The target is a NIPSNAP domain-containing protein from Pseudomonadota.

Target sequence: MMKQVIAATLLMGLALPAAAQEREPGKPVAVHFVKFKPGSLDRISEIESKYFDPAAEKVGIRPIIIRMASGDWDRQYIFPMKSMGDLDYTTTPENKAWLAEVDKLAGAPGSAQKLLAEWGGAIVRDKHDFGFSDQK

Starting nanobody sequence, numbered sequentially: QVQLQESGGGLVQAGGSLRLSCAASGSDFSFNIVGWYRQAPGKQRELVAHSRIVSPPNYADSVKGRFTISRDNAKNTVYLQMNSLKPEDTAVYYCNAKLRLAYGNVLDYWGQGTQVTVSS

Here is the predicted structure of the unmutated complex.
């Protein structure tokens, strides 16, 4: 538990707490926590390893995927964004390229949409956050 | 399961008002694009309004100044306040949520629709 006397800051100030240091923002990231249907994780992993991850590798939008060892979520996905403004778009050039590559790997147009629907249909609940990563 | 449920539709006189609600379960809408589409008989489904994450909401030209989209993230609900209704606003109104996926793409979720009828 953090118990801070307020004062310790800046110009003032000040001998802080976990004083917020001013710094340039790191790389913007989106964070997605997912709980999947019981029994679906093998199929989810198959979709990702066969189609989603190779496509992401090819177009350069590789997420960090954490298989959760504790807590209420199965997976945490962390993926880079070019800017926080990307959150306002449903499609980017990178997303279009990724969709096309998934279609190619799966052998037919429209395959990406079906695989996305299957992947998303396995979600029981999720949470989205965003932030900035200090890592390169 | 992610589910969307619309409510608030009905019959109203021209010039009147209605407020549509769309409640979601199974997903946190706070960081998703959520909005309203409509489809009149014999026409294609068209965007009415969507609530964006960073930028202000976007509206179809035909509804600007008359319709207002808002959201209550604590209730996981989005609203469409429809004022100065016209007969051409008659349509089935659909809630849509664009669930952002880990790979930067979105999956569309749709409600079943609620009828709005504006009589002259």
């Amino acid at each position: 538990m953090m118990k801070q006397v307020i004062a310790a800051t800046l110009l003032m100030g000040l001998a802080l707490p976990a004083a917020a240091q001013e710094r340039e923002p790191g790389k913007p990231v989106a964070v997605h926590f997912v709980k999947f249907k019981p029994g679906s994780l093998d199929r989810i992993s198959e979709i990702e390893s066969k189609y989603f991850d190779p496509a992401a590798e090819k177009v350069g939008i590789r997420p960090i995927i954490i298989r959760m060892a504790s807590g209420d979520w199965d997976r945490q996905y962390i993926f880079p964004m070019k800017s926080m403004g990307d959150l306002d778009y449903t499609t980017t050039p990178e997303n279009k390229a990724w969709l096309a590559e998934v279609d190619k790997l799966a052998g037919a147009p429209g395959s990406a949409q079906k695989l996305l629907a299957e992947w998303g249909g396995a979600i029981v609940r999720d949470k989205h956050d965003f932030g900035f990563s200090d890592q390169k | 399961q992610v589910q969307l449920q619309e409510s608030g539709g009905g019959l109203v006189q021209a010039g009147g008002s209605l407020r549509l609600s769309c409640a979601a379960s199974g997903s946190d809408f706070s960081f998703n694009i959520v909005g309203w589409y409509r489809q009149a008989p014999g026409k294609q489904r068209e965007l009415v309004a969507h609530s964006r994450i960073v930028s202000p909401p976007n509206y179809a030209d035909s509804v600007k100044g008359r319709f207002t989209i808002s959201r209550d993230n604590a209730k996981n609900t989005v609203y469409l306040q429809m004022n100065s209704l016209k007969p051409e606003d008659t349509a089935v109104y659909y809630c849509n949520a664009k669930l952002r996926l880990a790979y930067g793409n979105v999956l569309d979720y749709w409600g079943q629709g609620t009828q709005v009828t504006v009589s002259s």

Every structure and outcome described here reflects a prediction model's view of the interface, and none is a laboratory measurement.

The first design changes the binder's Ser27 to Asn, in CDR1, and is level with the starting sequence by the score. Serine hydrogen bonds to target Asp126, whereas asparagine only grazes that residue and Ile123. The main-chain hydrogen bonds from binder Gln1 and Gly26 to target Val124 and Asp126 also disappear, which suggests that this particular pairing with the target strand contributes little. The starting sequence remains the current lead.

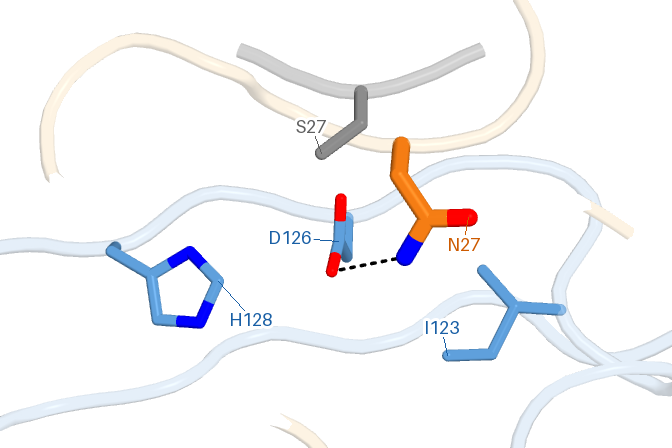
Binder Ser27 to Asn, with the old side chain in gray, the new one in orange, and target Ile123, Asp126 and His128 in blue. Only one of the repeated predictions is pictured each time, with dashes for its possible hydrogen bonds; the description keeps to bonds found in a majority of the models.

Changing Tyr109 to Trp, in CDR3, is predicted to be tolerated, without benefit. The tyrosine hydrogen bonds to the backbone of target Gly120, while the indole merely brushes Gly120 and Gly121. That bond appears dispensable, and the substitution is not carried forward.

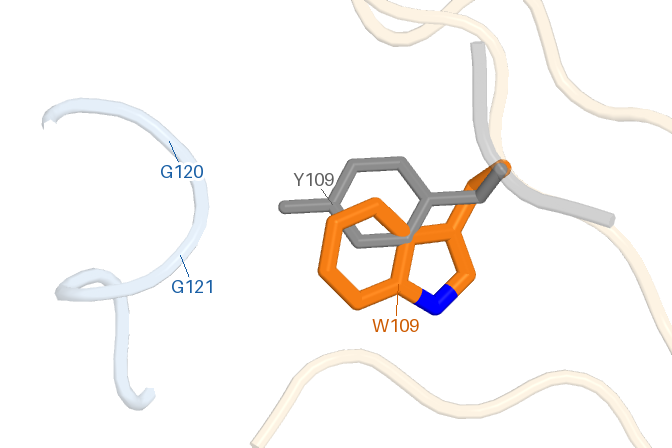
Binder Tyr109 to Trp, beside target Gly120 and Gly121.

The substitution of binder Leu99 to Asn, also in CDR3, is neutral in silico. Leucine lies at the margin of target Asp126 and His128, and the polar amide that replaces it both hydrogen bonds to His128 and rests against it. Binder Ala102 and Tyr103 also gain contact with target Phe79. These additions bring no predicted advantage, so the current lead is unchanged.

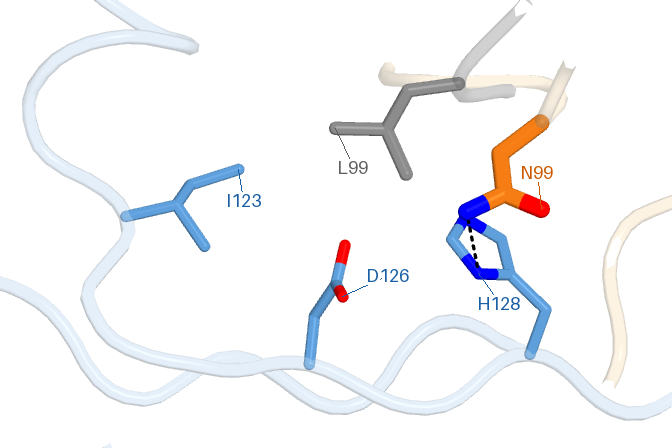
Binder Leu99 to Asn, with target Ile123, Asp126 and His128.

Further along CDR3, Tyr103 to Leu gives a predicted loss. The tyrosine lies among target Glu48, Phe52, Asp53, Ala56, Pro63 and Trp98, and hydrogen bonds to Asp53. Leucine engages only target Ile61. Hydrophobic character alone seems a poor substitute for a broad ring with a polar tip.

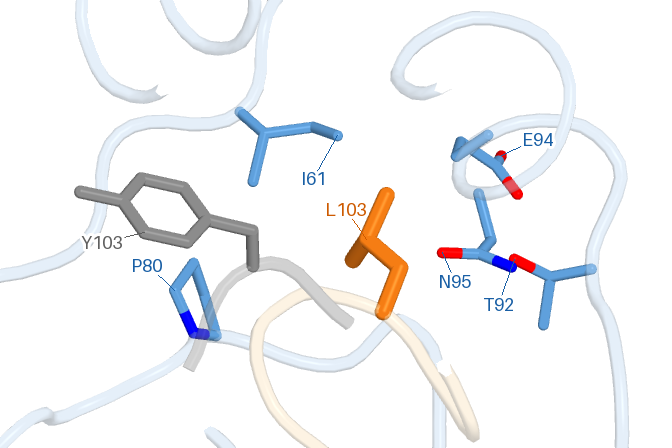
Binder Tyr103 to Leu, with the old binder overlaid on the new pose near target Ile61, Pro80 and Asn95.

A design changing Tyr103 to Asn underperforms the current lead in silico. Of the tyrosine's target partners, only Trp98 remains in contact. Although an amide can form hydrogen bonds, this one does not recover the bond to Asp53, plausibly because the side chain is too short to span the site.

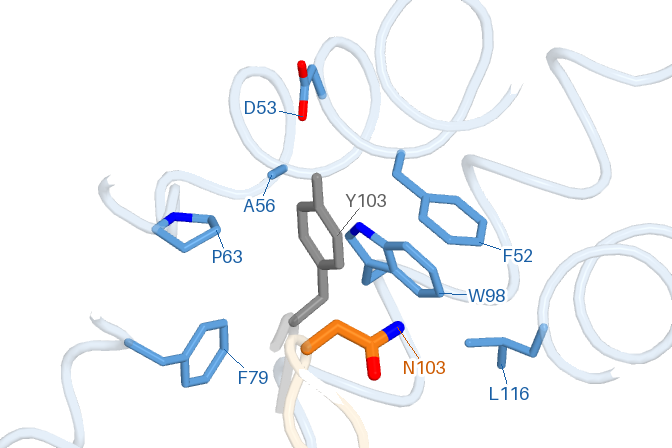
Binder Tyr103 to Asn, among target Phe52, Asp53, Pro63 and Trp98.

At the adjacent position, Ala102 to Tyr is predicted to be advantageous. Alanine touches only target Tyr77, but tyrosine extends to Phe52, Phe79, Trp98 and Trp119 as well, and both contacts and hydrogen bonds to Glu48. It appears to fill an aromatic pocket that a methyl group leaves largely vacant. Binder Tyr103 adjusts, giving up target Phe52 and bonding to the backbone of Ile61, while binder Lys98 and Arg100 lose their links to target Thr90 and Tyr89, respectively. This design becomes the current lead.

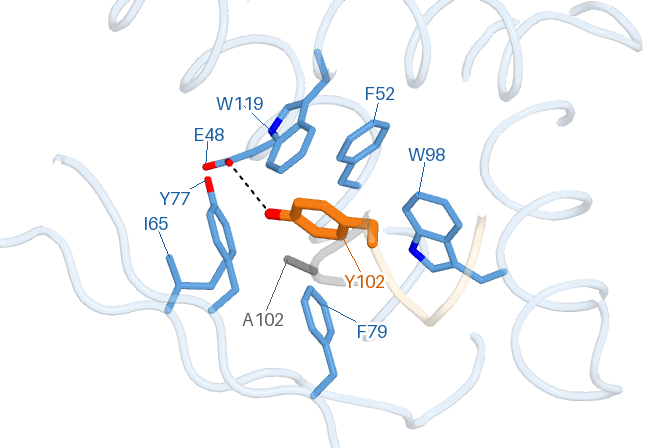
Binder Ala102 to Tyr, with target Glu48, Phe52, Tyr77, Phe79, Trp98 and Trp119.

On this background, Arg100 to Gln in CDR3 produces a large predicted loss. Arginine lies against target Leu87 and His128 and hydrogen bonds to the Leu87 backbone. Glutamine keeps only the bond from its own main chain to His128, and binder Tyr102 loses its bond to target Glu48. The reach of arginine, its positive charge, or both may be important here.

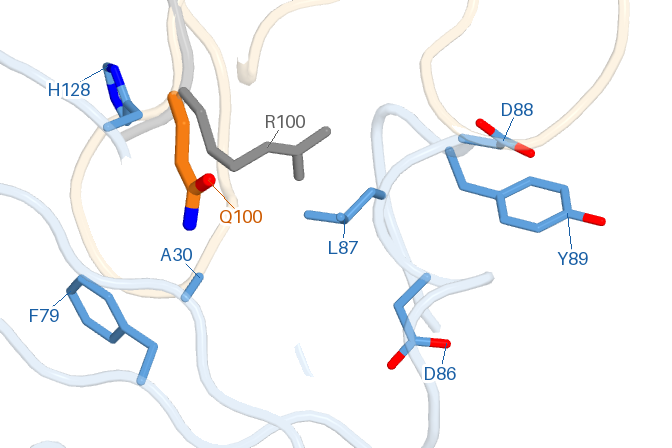
Binder Arg100 to Gln, near target Asp86, Leu87, Asp88 and His128.

With binder Leu99 changed to Phe, the design is inferior by the score. In the current lead this leucine rests on target His128, whereas phenylalanine finds no stable partner. Binder Leu101 and Leu107 also separate from target Leu116 and Gly120, and Tyr102 bonds to target Asp53 in place of Glu48. The larger ring may therefore disturb the seating of CDR3.

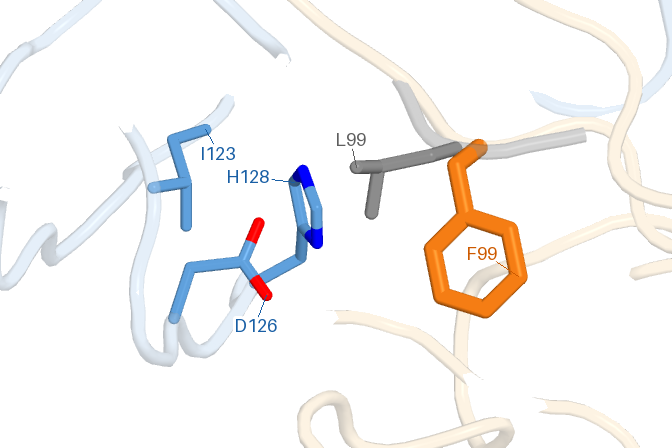
Binder Leu99 to Phe, beside target Ile123, Asp126 and His128.

The substitution of Tyr102 to Gly is predicted to be damaging. Removing the side chain eliminates the bond to target Glu48 and reduces the aromatic packing to a faint contact with Phe79. New contacts elsewhere, including binder Ile53 against target Phe130, do not compensate. The result supports the inference that the pocket needs to be filled.

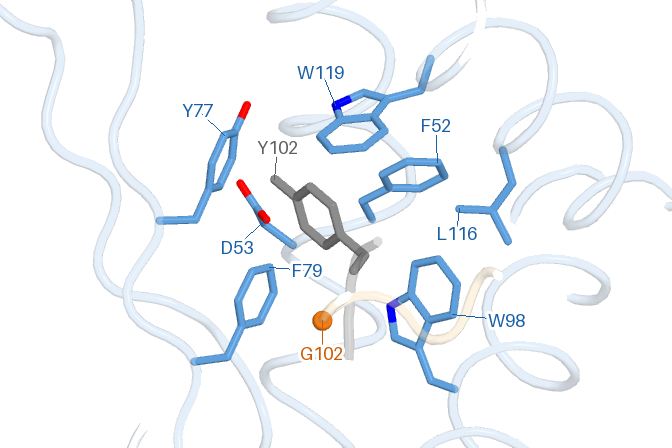
Binder Tyr102 to Gly, among target Phe52, Tyr77, Phe79, Trp98 and Trp119.

A predicted loss follows the change of Tyr103 to Asp. In the current lead, this tyrosine contacts target Ala56, Ile61, Pro63, Phe79 and Trp98 and bonds to the Ile61 backbone. Aspartate retains only Phe79, adding a bond from its main chain to target Asn95. A short, charged side chain is probably ill suited to this mostly nonpolar surface.

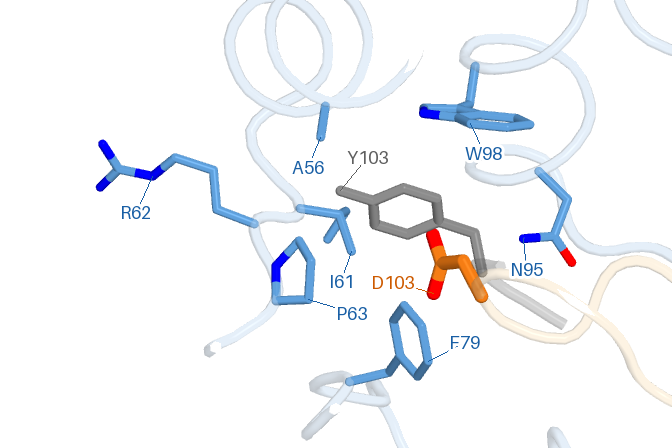
Binder Tyr103 to Asp, with target Ala56, Ile61, Phe79, Asn95 and Trp98.

In CDR2, Ile53 to Phe underperforms in silico. Both residues sit against target Leu87 and bond through their main chain to Asp88, so the local contacts do not explain the difference. The cost may be indirect, since binder Gln1 and Tyr102 lose their bonds to target Val124 and Glu48, and binder Leu99 leaves target His128.

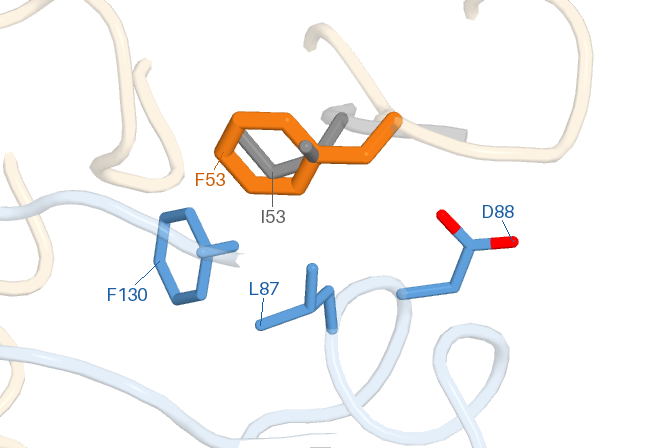
Binder Ile53 to Phe, near target Leu87, Asp88 and Phe130.

Changing Gly104 to Val, in CDR3, yields a design that is inferior by the score. Glycine only skims target Tyr89, Thr90 and Asn95, while valine makes firmer contact with the target's Asn95 and Leu99. Other contacts appear too, but binder Gln1 and Gly26 lose their strand pairing and binder Leu99 leaves target His128. One possibility is that the loop needs a backbone conformation accessible to glycine and unfavorable for a β-branched residue.

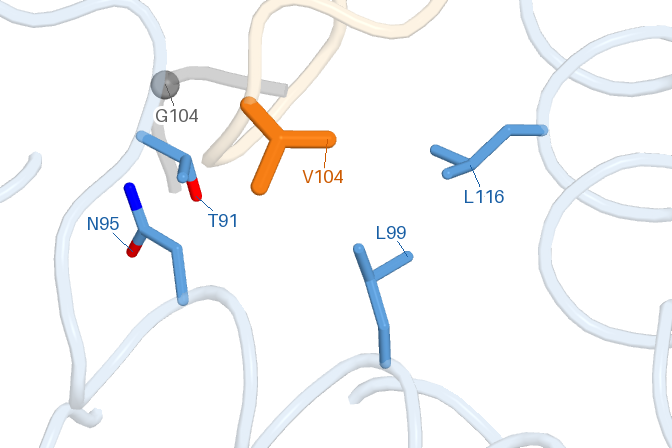
Binder Gly104 to Val, with target Thr91, Asn95, Leu99 and Leu116.

For Tyr102 to Pro, the outcome is a predicted loss. Proline contacts target His32, Tyr77 and Trp119, but no longer reaches Phe52, Phe79 or Trp98 and has no group to bond with Glu48. Its compact ring seems to occupy only part of the pocket that tyrosine fills.

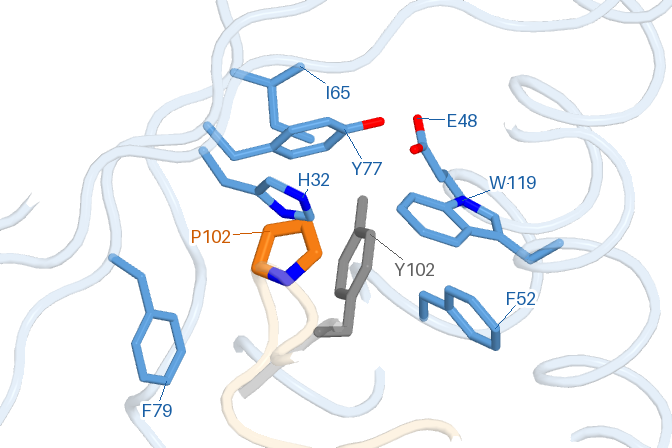
Binder Tyr102 to Pro, among target His32, Glu48, Phe52, Tyr77 and Trp119.

The design carrying Tyr103 to His is inferior to the current lead by the score. Histidine preserves contact with target Ile61, Pro63, Phe79 and Trp98, and its main chain bonds to Asn95. It nevertheless loses Ala56 and the bond to the Ile61 backbone, while binder Tyr102 switches from target Glu48 to Asp53. Together with the leucine, asparagine and aspartate variants, this suggests that the site favors the full length and hydroxyl of tyrosine.

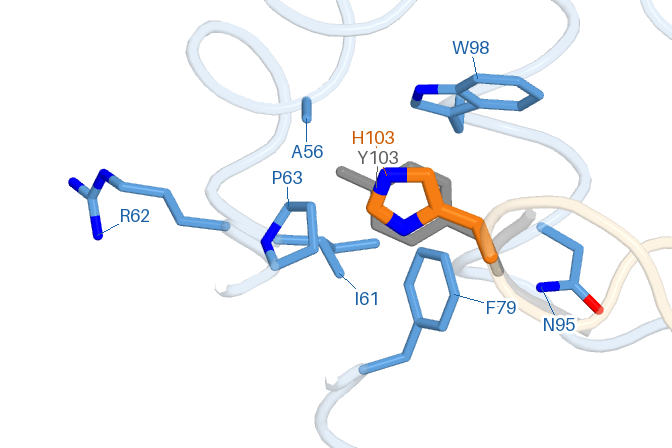
Binder Tyr103 to His, with target Ala56, Ile61, Pro63, Phe79 and Trp98.

Converting Tyr102 to Phe is predicted to be damaging. The ring still meets target Phe52, Tyr77, Phe79, Trp98 and Trp119, but both the contact and the hydrogen bond with Glu48 are gone. Because the side chains differ only by a hydroxyl, this comparison points to a contribution from the polar interaction beyond that of aromatic packing.

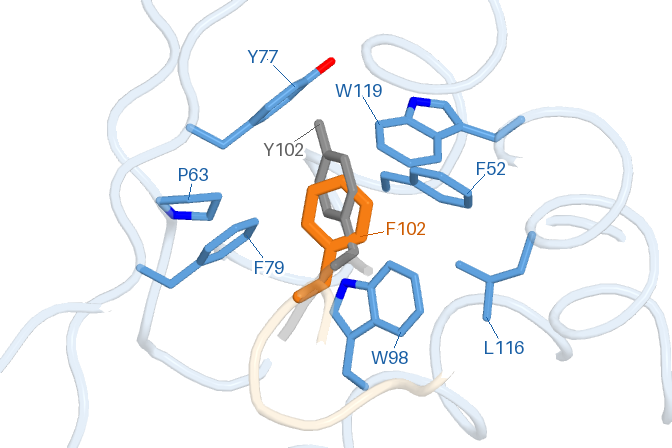
Binder Tyr102 to Phe, among target Phe52, Tyr77, Phe79, Trp98 and Trp119.

The CDR2 substitution of Val54 to Ile outperforms the current lead in silico. Valine contacts target Asp88 and bonds to it through the main chain. Isoleucine keeps both interactions and also reaches Met84 and Leu87, so its extra carbon plausibly improves coverage of this hydrophobic patch.

CDR1 rearranges at the same time. Binder Gln1, Gly26 and Ser27 lose their bonds to the target strand, while Asp28 meets target Arg125, Phe29 meets Ile123, and the Ser30 backbone bonds to Asp126. The local and distant effects cannot be separated. This design, which retains Tyr102, becomes the current lead.

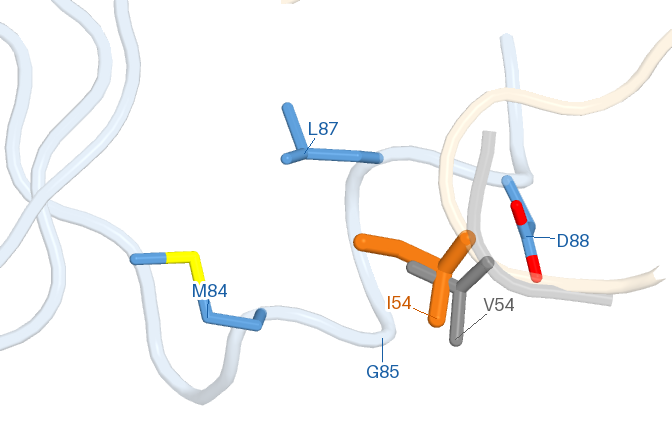
Binder Val54 to Ile, beside target Met84, Gly85, Leu87 and Asp88.

A design changing Arg100 to Leu is far inferior by the score. In the current lead, arginine rests on target His128 and bonds to it through the main chain, and leucine does the same. Binder Asp28 and Leu101 lose contact with target Arg125 and Gly120, and Tyr102 loses its bond to target Glu48, but the contacts at position 100 itself do not account for so large an effect.

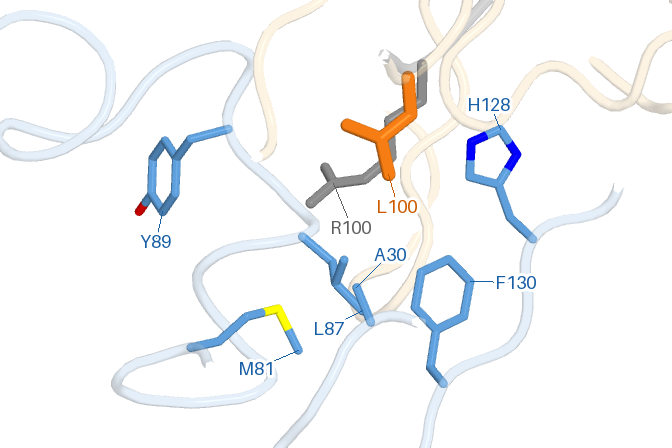
Binder Arg100 to Leu, with target Ala30, Met81, Leu87 and His128.

Changing Arg100 to Trp is predicted to be severely damaging. The indole adds contact with target Ala30, Met81 and Leu87 while the His128 interactions persist, and CDR1 returns toward its earlier arrangement. More packing thus fails to replace arginine. Glutamine, leucine and tryptophan all remove a positive charge from the vicinity of target Asp86 and Asp88, so an electrostatic role is plausible, although no salt bridge is seen.

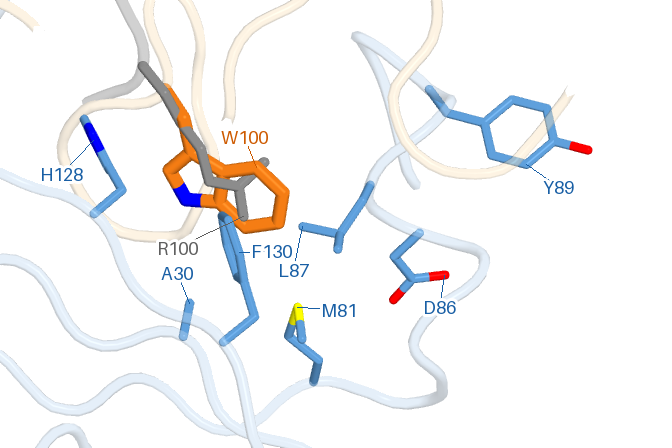
Binder Arg100 to Trp, near target Ala30, Met81, Asp86, Leu87 and His128.

The best design overall combines Ala102 to Tyr with Val54 to Ile. It is far superior to the starting nanobody by the score, and its interface is predicted with moderate confidence.

Final sequence: QVQLQESGGGLVQAGGSLRLSCAASGSDFSFNIVGWYRQAPGKQRELVAHSRIISPPNYADSVKGRFTISRDNAKNTVYLQMNSLKPEDTAVYYCNAKLRLYYGNVLDYWGQGTQVTVSS

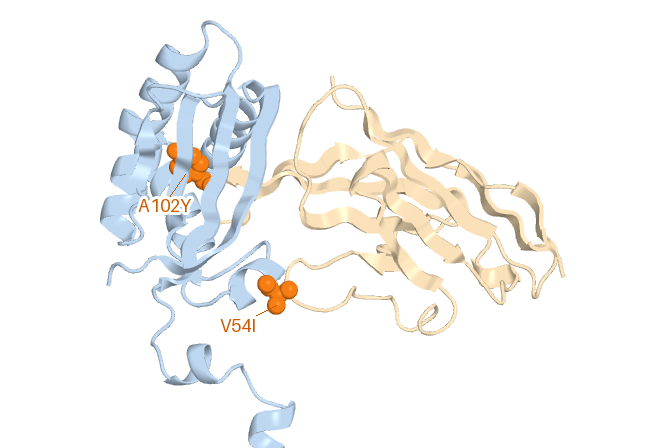
The whole final complex, with the target in pale blue, the binder in pale orange, and the substituted Ile54 and Tyr102 side chains as orange spheres.

Against this target, the predictions favor an interface centered on binder positions 100, 102 and 103 of CDR3. Arginine is strongly preferred at 100, beside target His128, perhaps for its charge. Tyrosine is preferred at 102, where the ring occupies the pocket formed by target Phe52, Tyr77, Phe79, Trp98 and Trp119 and the hydroxyl bonds to Glu48. Position 103 also favors tyrosine, which covers the adjoining nonpolar surface and bonds to the backbone of target Ile61. In CDR2, the favored arrangement places isoleucines at 53 and 54 against the patch around target Met84 and Leu87, with the binder's main chain bonded to Asp88.

The predictions disfavor uncharged replacements for binder Arg100 most strongly. They also argue against smaller or hydroxyl-free side chains at 102 and 103, phenylalanine at 53 or 99, and valine in place of Gly104. Asparagine at 27 or 99 and tryptophan at 109 are tolerated without gain. Added contact alone is a poor guide, and the predictions favor enlarging a side chain where it meets compatible target surface while Arg100 and the CDR3 tyrosines are kept.